# Side-chain requirements at a nanobody interface with VAC14

The starting design was a 117-residue nanobody (VHH) modelled against a largely helical surface of Protein VAC14 homolog, from Bilateria. All structures and binding effects described here were predicted by computation, and none was measured. Numbering is sequential along each chain and follows no antibody scheme.

Target sequence: MQIKHVIQTLSQEFALSQHPHSRKGGLIGLAACSIALGKDSGLYLKELIEPVLTCFNDADSRLRYYACEALYNIVKVARGAVLPHFNVLFDGLSKLAADPDPNVKSGSELLDRLLKVFVLGLRLYF

Starting design: QVQLAESGGGLVQPGGSLRLSCSASGGFFSIYDMGWYRQAPGKQRELVASISAGGGSNTNYADSVKGRFTISRDNVEKRVYLEMNNLKPEDTAVYYCNAKYGDSEYWGQGTQVTVSS

Modelled complex:
């Protein structure tokens, strides 16, 4: 019953590994962990998104694409719980929107639209 | 939003060594490209060394410090280090820690390094 430990292992030993196969597996694992947690994923959101956001810096465009896909799934599950992390999520989006790889750019547009759905719910107050 | 604090500066003789430390708080850490910059009086701030996000697989150094300075990071402790060896009077400056992610950039307040006999 060590959910934080599982997330830390997927992060440190897989998503942040020097080996690309381990990084891909870590990203898939973090998204799967978020899906399995469902509405409870908000309790671990910082731990789930930090390694994914770090992989937005990956030299391999396929891994940047997998990271974008993983974040999309994590955000979709967490919904409004992402709002405390809005600034760093938007910074990550701006990196991917400027990505030279067209698949990464396309993924960033889909993620941008998803995040804006949750942000627009708060726009009436600001 | 990350907050950066430098330490380890001081007065040292030519040929000496110092180790600068930058601690990060209040946010994420591993996502940032980290760097050390320096500014001597009357000069522009210049990049000294940089280290890529995550495991720090990519480092870069100013020509004037190559072979003498080493940047490293510790993502568990949320620290960036600058090992400075064989210090010269021209290394005298205020040294600043820097973090970048996307459009966001953060700076520490700086630590003074003075190399003088």
């Amino acid at each position: 019953m060590q959910i934080k430990h599982v997330i830390q292992t997927l992060s440190q030993e897989f998503a942040l590994s020097q080996h690309p196969h381990s990084r891909k597996g870590g990203l898939i694992g973090l998204a799967a962990c978020s899906i399995a947690l469902g509405k409870d994923s908000g309790l671990y959101l910082k731990e789930l998104i930090e390694p994914v956001l770090t992989c937005f810096n990956d030299a391999d465009s396929r891994l940047r694409y997998y990271a974008c896909e993983a974040l999309y799934n994590i955000v979709k599950v967490a919904r409004g719980a992402v709002l405390p992390h809005f600034n760093v999520l938007f910074d990550g989006l701006s990196k991917l929107a400027a990505d030279p790889d067209p698949n990464v750019k396309s993924g960033s547009e889909l993620l941008d639209r998803l995040l804006k759905v949750f942000v627009l719910g708060l726009r009436l107050y600001f | 939003q990350v907050q950066l604090a430098e330490s380890g500066g001081g007065l040292v003789q030519p040929g000496g060594s110092l180790r600068l430390s930058c601690s990060a708080s209040g946010g994420f850490f591993s996502i940032y490209d980290m760097g050390w910059y320096r500014q001597a009086p009357g000069k522009q701030r210049e990049l000294v060394a940089s280290i890529s996000a995550g495991g720090g697989s990519n480092t870069n150094y100013a020509d004037s410090v190559k072979g003498r300075f080493t940047i490293s990071r510790d993502n568990v402790e949320k620290r960036v280090y600058l090992e400075m060896n064989n210090l010269k009077p021209e290394d005298t400056a205020v040294y600043y820690c820097n973090a970048k992610y996307g459009d966001s950039e953060y700076w520490g307040q700086g630590t003074q390094v003075t190399v003088s006999s």

In CDR1, Phe28 lay against target Lys46, Ile49, Glu50, Leu53 and Val88, while Phe29, Ser30 and Ile31 formed hydrogen bonds along target Glu50, Thr54 and Asn57. Ala53 of CDR2 also met that asparagine. In CDR3, Tyr101 covered target Leu53, Val88, Asp91, Gly92 and Lys95, and Ser104 hydrogen-bonded to the aspartate. Framework Lys78 sat near the like-charged target Lys46. Each variant was built from and compared with the best design so far, called the reference.

## 1. Ala53→Asn + Gly54→Leu

Here Ala53→Asn + Gly54→Leu sharply lowered predicted binding. These CDR2 residues had rested on target Asn57 and grazed target Thr54, respectively, and the variant had no reliable placement. Larger side chains may have crowded the helix, though neither change was isolated.

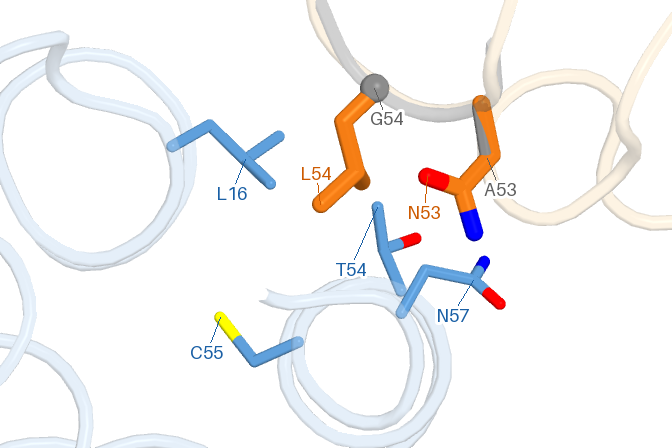
Ala53→Asn + Gly54→Leu overlaid on the earlier pose near target Thr54 and Asn57, with old side chains gray, new ones orange and target residues blue. Throughout, dashed lines are the polar contacts of just the one model drawn; the text follows the consensus of the predictions, so the two can differ.

## 2. Tyr101→Phe + Asp103→Pro

Tyr101→Phe + Asp103→Pro likely made the nanobody a much tighter binder, and this variant became the reference. Phe101 retained the ring contacts but gave up the hydrogen bond to the backbone of target Leu53. Pro103 settled against target Asp91 and Ser94, which the aspartate had only brushed. Removing a negative charge beside target Asp91 and stiffening CDR3 may both have helped, but the two changes could not be credited separately.

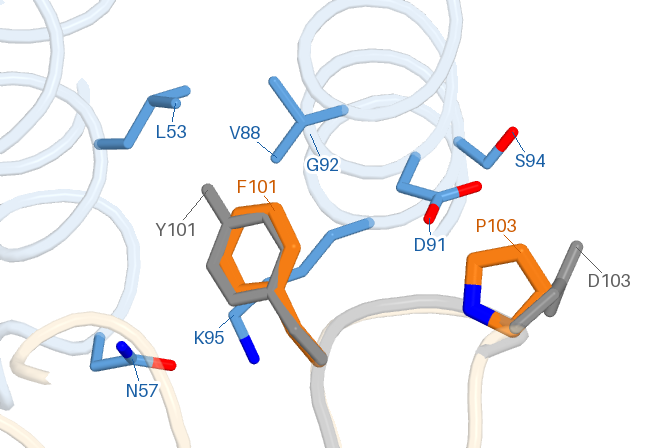
Tyr101→Phe + Asp103→Pro with target Leu53, Val88, Asp91, Ser94 and Lys95.

## 3. Phe29→Gln + Gly102→Ile

In predicted binding, the Phe29→Gln + Gly102→Ile variant was severely impaired, and its pose was uncertain. Phe29 had bonded to target Glu50 through its backbone, which glutamine could also offer. Gly102 had skimmed target Asp91 and Lys95, where a branched residue might distort CDR3.

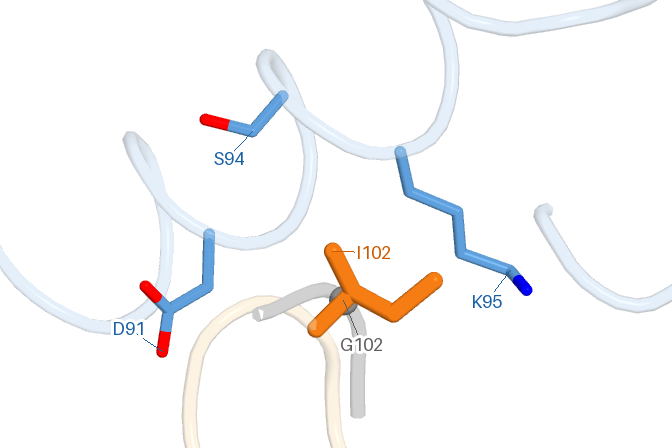
Gly102→Ile overlaid on the earlier pose beside target Asp91, Ser94 and Lys95.

## 4. Ser104→Leu

For the target, Ser104→Leu was predicted to be highly unfavorable, and no dependable complex emerged. Leucine cannot replace the serine's hydrogen bond to target Asp91, suggesting that this CDR3 position needed a polar partner for the carboxylate.

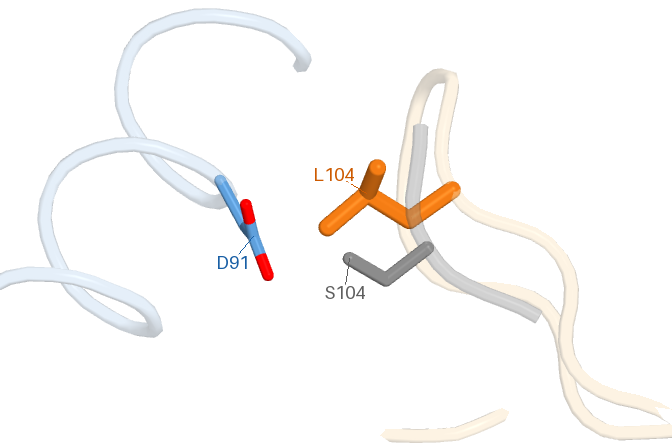
Ser104→Leu beside target Asp91.

## 5. Phe101→Asn + Ser104→Arg

Phe101→Asn + Ser104→Arg likely disfavored complex formation strongly, leaving the binder without a convincing position. Asparagine offered little of the ring surface that had covered target Leu53 and Val88. Arginine might in principle pair with target Asp91, as serine had, but it did not rescue the combination.

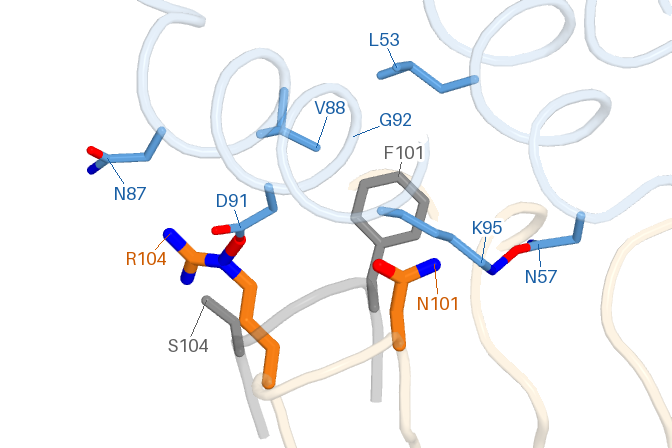
Phe101→Asn + Ser104→Arg with target Leu53, Val88, Asp91 and Lys95.

## 6. Ser104→Tyr

Here Ser104→Tyr greatly reduced predicted binding, with no trustworthy pose. Tyrosine carries a hydroxyl, but much farther from the backbone. The bond to target Asp91 therefore appeared to require a short side chain as well as a donor.

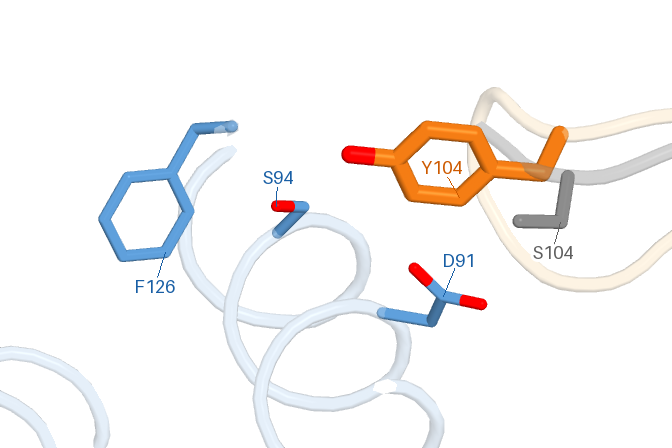
Ser104→Tyr near target Asp91, Ser94 and Phe126.

## 7. Phe29→His + Ser30→Leu

Phe29→His + Ser30→Leu likely produced a far looser binder than the reference. Both backbone bonds to target Glu50 survived, but Leu30 merely leaned on that glutamate, whereas the serine hydroxyl had bonded to it and to target Thr54. Binder Phe28 gained contact with target His85 and Lys78 left target Lys46, while Phe101 lost target Lys95. The missing hydroxyl was a plausible cause, although the histidine may have contributed.

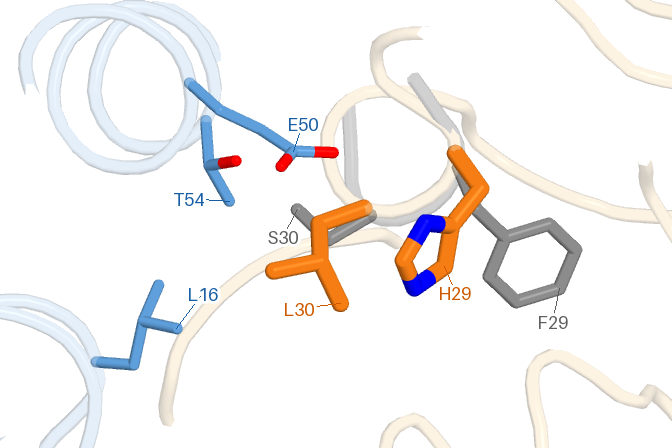
Phe29→His + Ser30→Leu with target Leu16, Glu50 and Thr54.

## 8. Ile31→Leu + Pro103→Glu

Computed binding of the Ile31→Leu + Pro103→Glu variant was badly impaired, and no arrangement was well supported. Ile31 had fitted against target Glu50, Leu53 and Thr54, a fit that different branching could disturb. Glutamate also returned a negative charge to the position beside target Asp91. Either might have explained the loss.

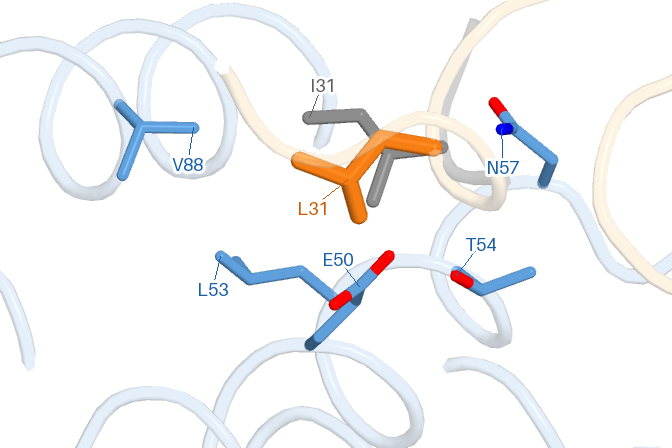
Ile31→Leu among target Glu50, Leu53, Thr54 and Asn57.

## 9. Pro103→Val + Ser104→Tyr

Pro103→Val + Ser104→Tyr was modelled as very unfavorable toward the target and gave no settled pose. Both residues engaging target Asp91 from this end of CDR3 were replaced. Since Tyr104 alone had been heavily penalized, little could be inferred about valine.

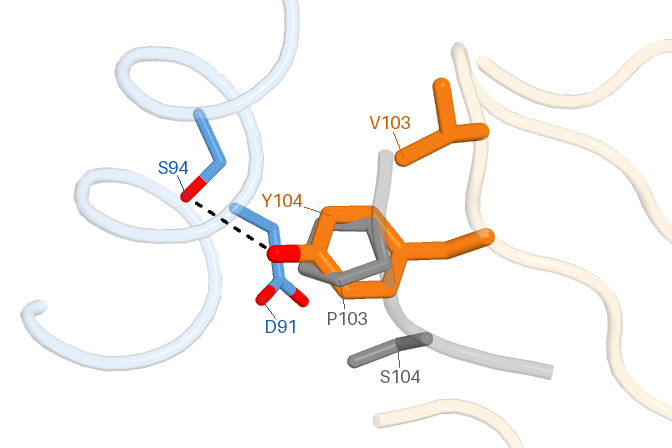
Pro103→Val + Ser104→Tyr beside target Asp91 and Ser94.

## 10. Phe101→Ile

Phe101→Ile was expected to disfavor complex formation markedly, and the binder could not be placed reliably. Hydrophobicity alone was apparently insufficient: spanning the target from Leu53 to Gly92 and Lys95 probably required a broad, flat ring.

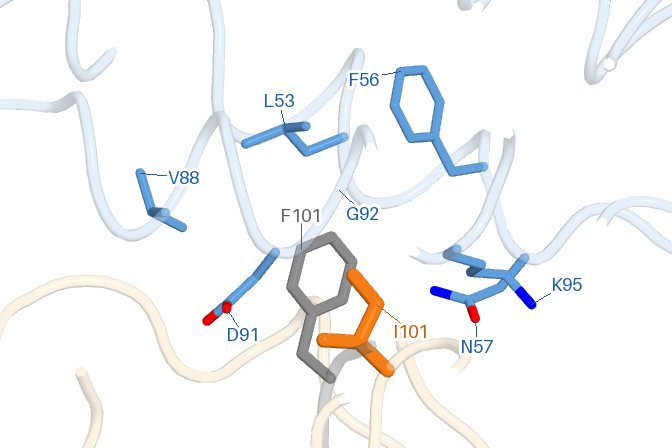
Phe101→Ile with target Leu53, Phe56, Val88, Gly92 and Lys95.

## 11. Gly55→Ser + Ser57→Trp

Here Gly55→Ser + Ser57→Trp raised predicted binding, and both changes entered the reference. Neither CDR2 position had previously held steady contact. Trp57 now lay across target Leu16, Ser17 and Gln18, and Ser55 lightly touched the leucine. The gain probably came from this extension of the interface, though the share of each change was unknown.

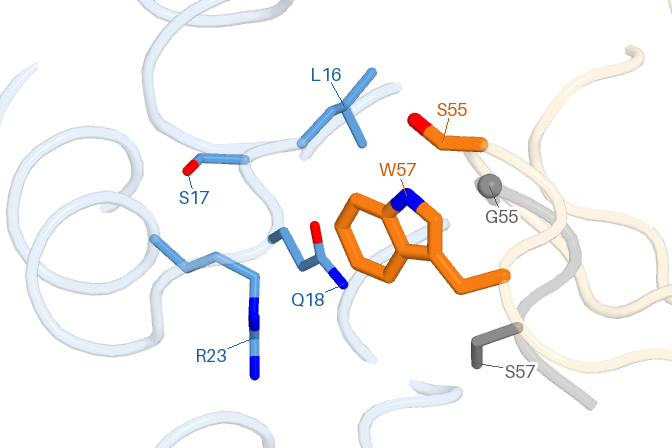
Gly55→Ser + Ser57→Trp beside target Leu16, Ser17 and Gln18.

## 12. Ile31→Gln

Ile31→Gln likely made the binder much looser, and no credible pose remained. Glutamine could still supply the backbone bond to target Asn57, so the loss pointed to the side chain. A flexible amide presumably suited the surface around target Leu53 less well than compact, nonpolar isoleucine.

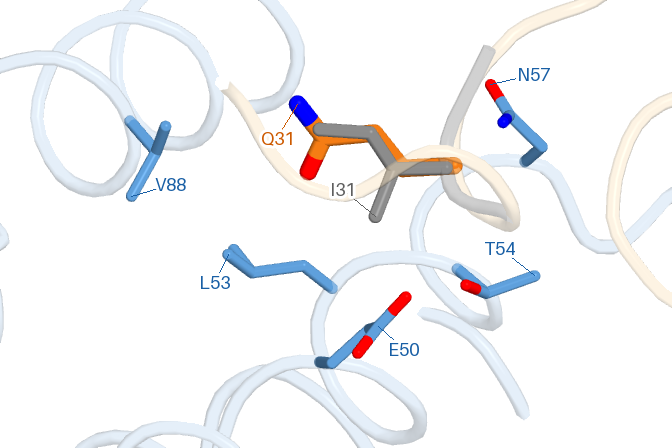
Ile31→Gln among target Glu50, Leu53, Thr54 and Asn57.

## 13. Pro103→Ser

The Pro103→Ser variant was impaired in predicted binding. Serine exchanged the proline's contacts with target Asp91 and Ser94 for a hydrogen bond to the aspartate, and binder Ile31 gained a backbone bond to target Thr54. However, Phe101 lost contact with target Phe56 and Lys95, suggesting that proline had helped hold the aromatic ring in place.

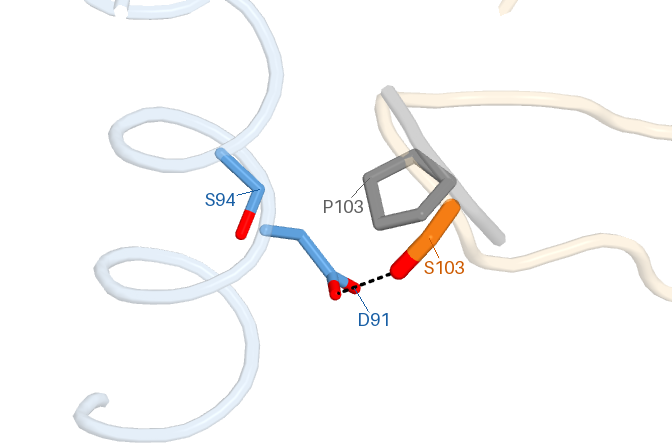
Pro103→Ser beside target Asp91 and Ser94.

## 14. Ser30→Thr

Ser30→Thr was computed to be favorable for the target and was carried into the reference. Threonine kept the backbone bond to target Glu50 and the side-chain bond to target Thr54, but lost the side-chain bond to the glutamate. Binder Ile31 gained a backbone bond to target Thr54. That bond had also appeared with Pro103→Ser, so the contacts were an incomplete explanation; branching may have steadied CDR1.

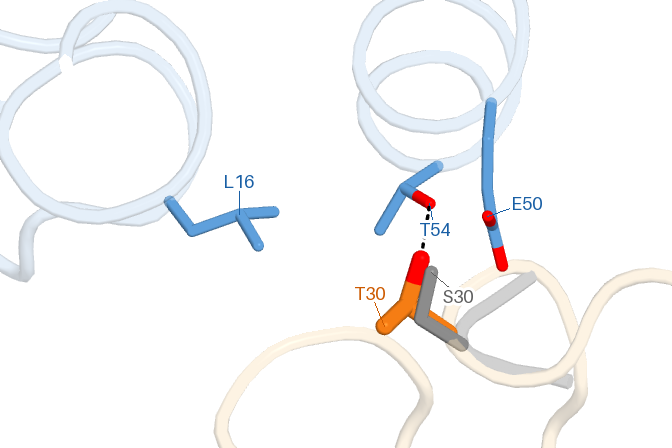
Ser30→Thr with target Leu16, Glu50 and Thr54.

## 15. Gly27→Gln + Phe101→Glu

Gly27→Gln + Phe101→Glu likely worked strongly against complex formation, leaving the placement unresolved. Gly27 of CDR1 had only grazed target Lys46. Glutamate removed the ring from target Leu53, Phe56 and Val88 and introduced an acid near target Asp91, probably the greater disturbance.

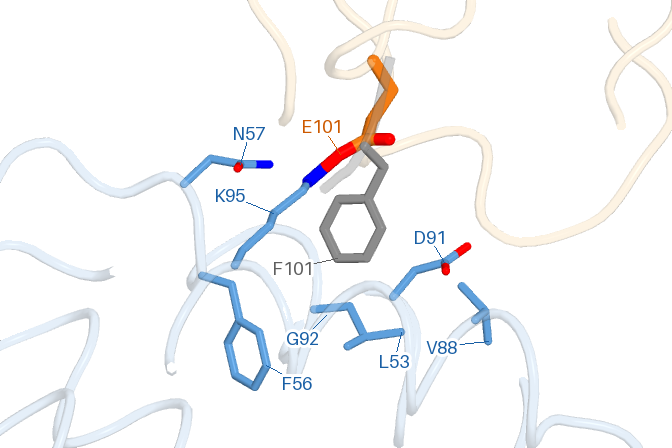
Phe101→Glu with target Leu53, Phe56, Val88, Asp91 and Lys95.

## 16. Phe28→Val + Ser55→Ala

Here Phe28→Val + Ser55→Ala lowered modelled binding steeply, and no pose was dependable. Valine was probably too short to cover target Ile49, Leu53 and Val88 as the ring had. Alanine lacked the hydroxyl with which Ser55, in this reference, bonded to the backbone of target Leu16. The two losses were not separable.

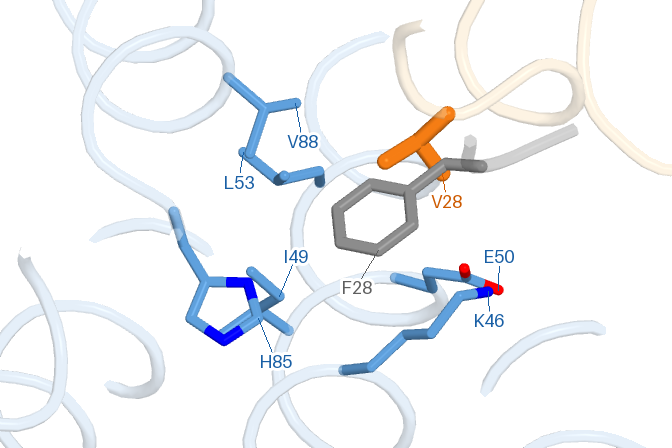
Phe28→Val among target Lys46, Ile49, Glu50, Leu53 and Val88.

## 17. Gly102→Lys + Ser104→Leu

Gly102→Lys + Ser104→Leu likely gave a far weaker binder than the reference. Lys102 formed a backbone bond to target Lys95, which glycine had only skimmed, while Leu104 touched target Asp91 without the serine's hydrogen bond. Binder Thr30 gained contact with target Glu50, and Trp57 took over the bond to target Leu16 from Ser55. Binder Ile31 lost its bond to target Thr54, and Phe101 left target Val88. The new contacts apparently did not offset these losses, consistent with the result for Leu104 alone.

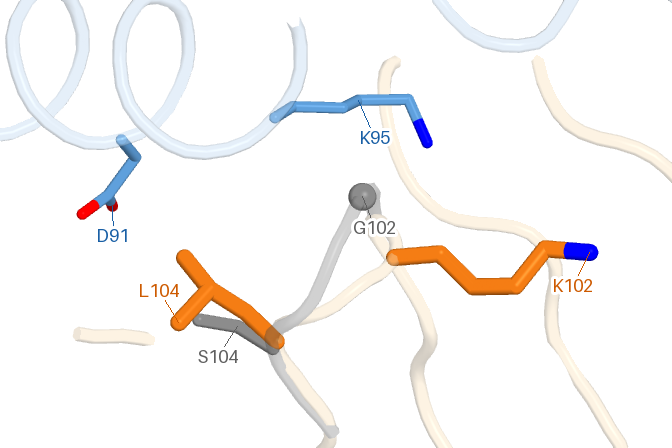
Gly102→Lys + Ser104→Leu beside target Asp91 and Lys95, with the earlier binder overlaid on the new pose.

## 18. Thr30→Asp + Gly54→Ile

Predicted binding of the Thr30→Asp + Gly54→Ile variant was greatly impaired, with no well-defined complex. Aspartate replaced the hydroxyl bonded to target Thr54 and brought a like charge near target Glu50. Isoleucine added bulk where glycine had just reached that same threonine. Either could have been responsible.

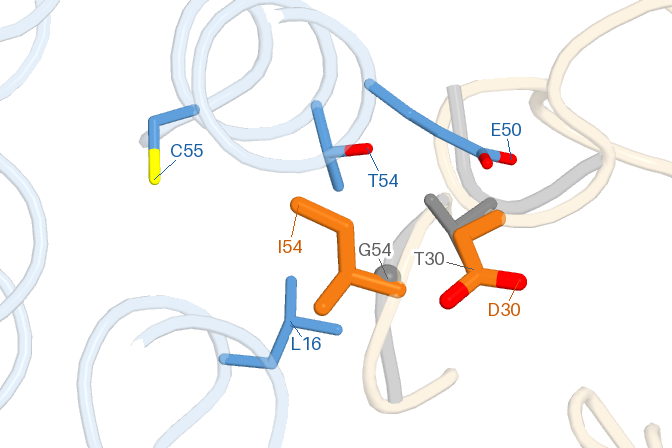
Thr30→Asp + Gly54→Ile overlaid on the earlier pose near target Glu50 and Thr54.

## The best design and the preferences of the target

The best design was variant 14, which carried Ser30→Thr + Gly55→Ser + Ser57→Trp + Tyr101→Phe + Asp103→Pro. It was predicted to bind far better than the starting design, through a confidently modelled interface.

Final design: QVQLAESGGGLVQPGGSLRLSCSASGGFFTIYDMGWYRQAPGKQRELVASISAGSGWNTNYADSVKGRFTISRDNVEKRVYLEMNNLKPEDTAVYYCNAKFGPSEYWGQGTQVTVSS

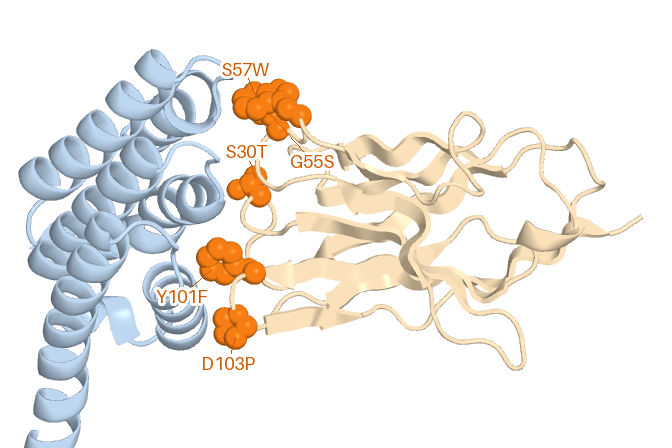
The whole final complex, with the target pale blue, the binder pale orange and side chains differing from the start as orange spheres.

The predictions favored a nonpolar core around target Leu53, formed by binder Phe28, Ile31 and Phe101. The evidence was clearest for an aromatic ring at 101 and isoleucine at 31, since the ring at 28 was only replaced in a pair. Around this core, they favored short hydroxyl side chains on the binder: Thr30 toward target Thr54 and Ser104 toward target Asp91. Proline was preferred to serine at binder position 103 despite the latter's hydrogen bond, and binder Ser55 and Trp57 together extended the interface to target Leu16 and Gln18.

The predictions argued against non-aromatic residues at binder position 101, glutamine at 31 and large side chains at 104. More tentatively, because the evidence came from paired changes, they disfavored enlarging binder Gly54 or Gly102 and placing acidic residues opposite target Glu50 or Asp91.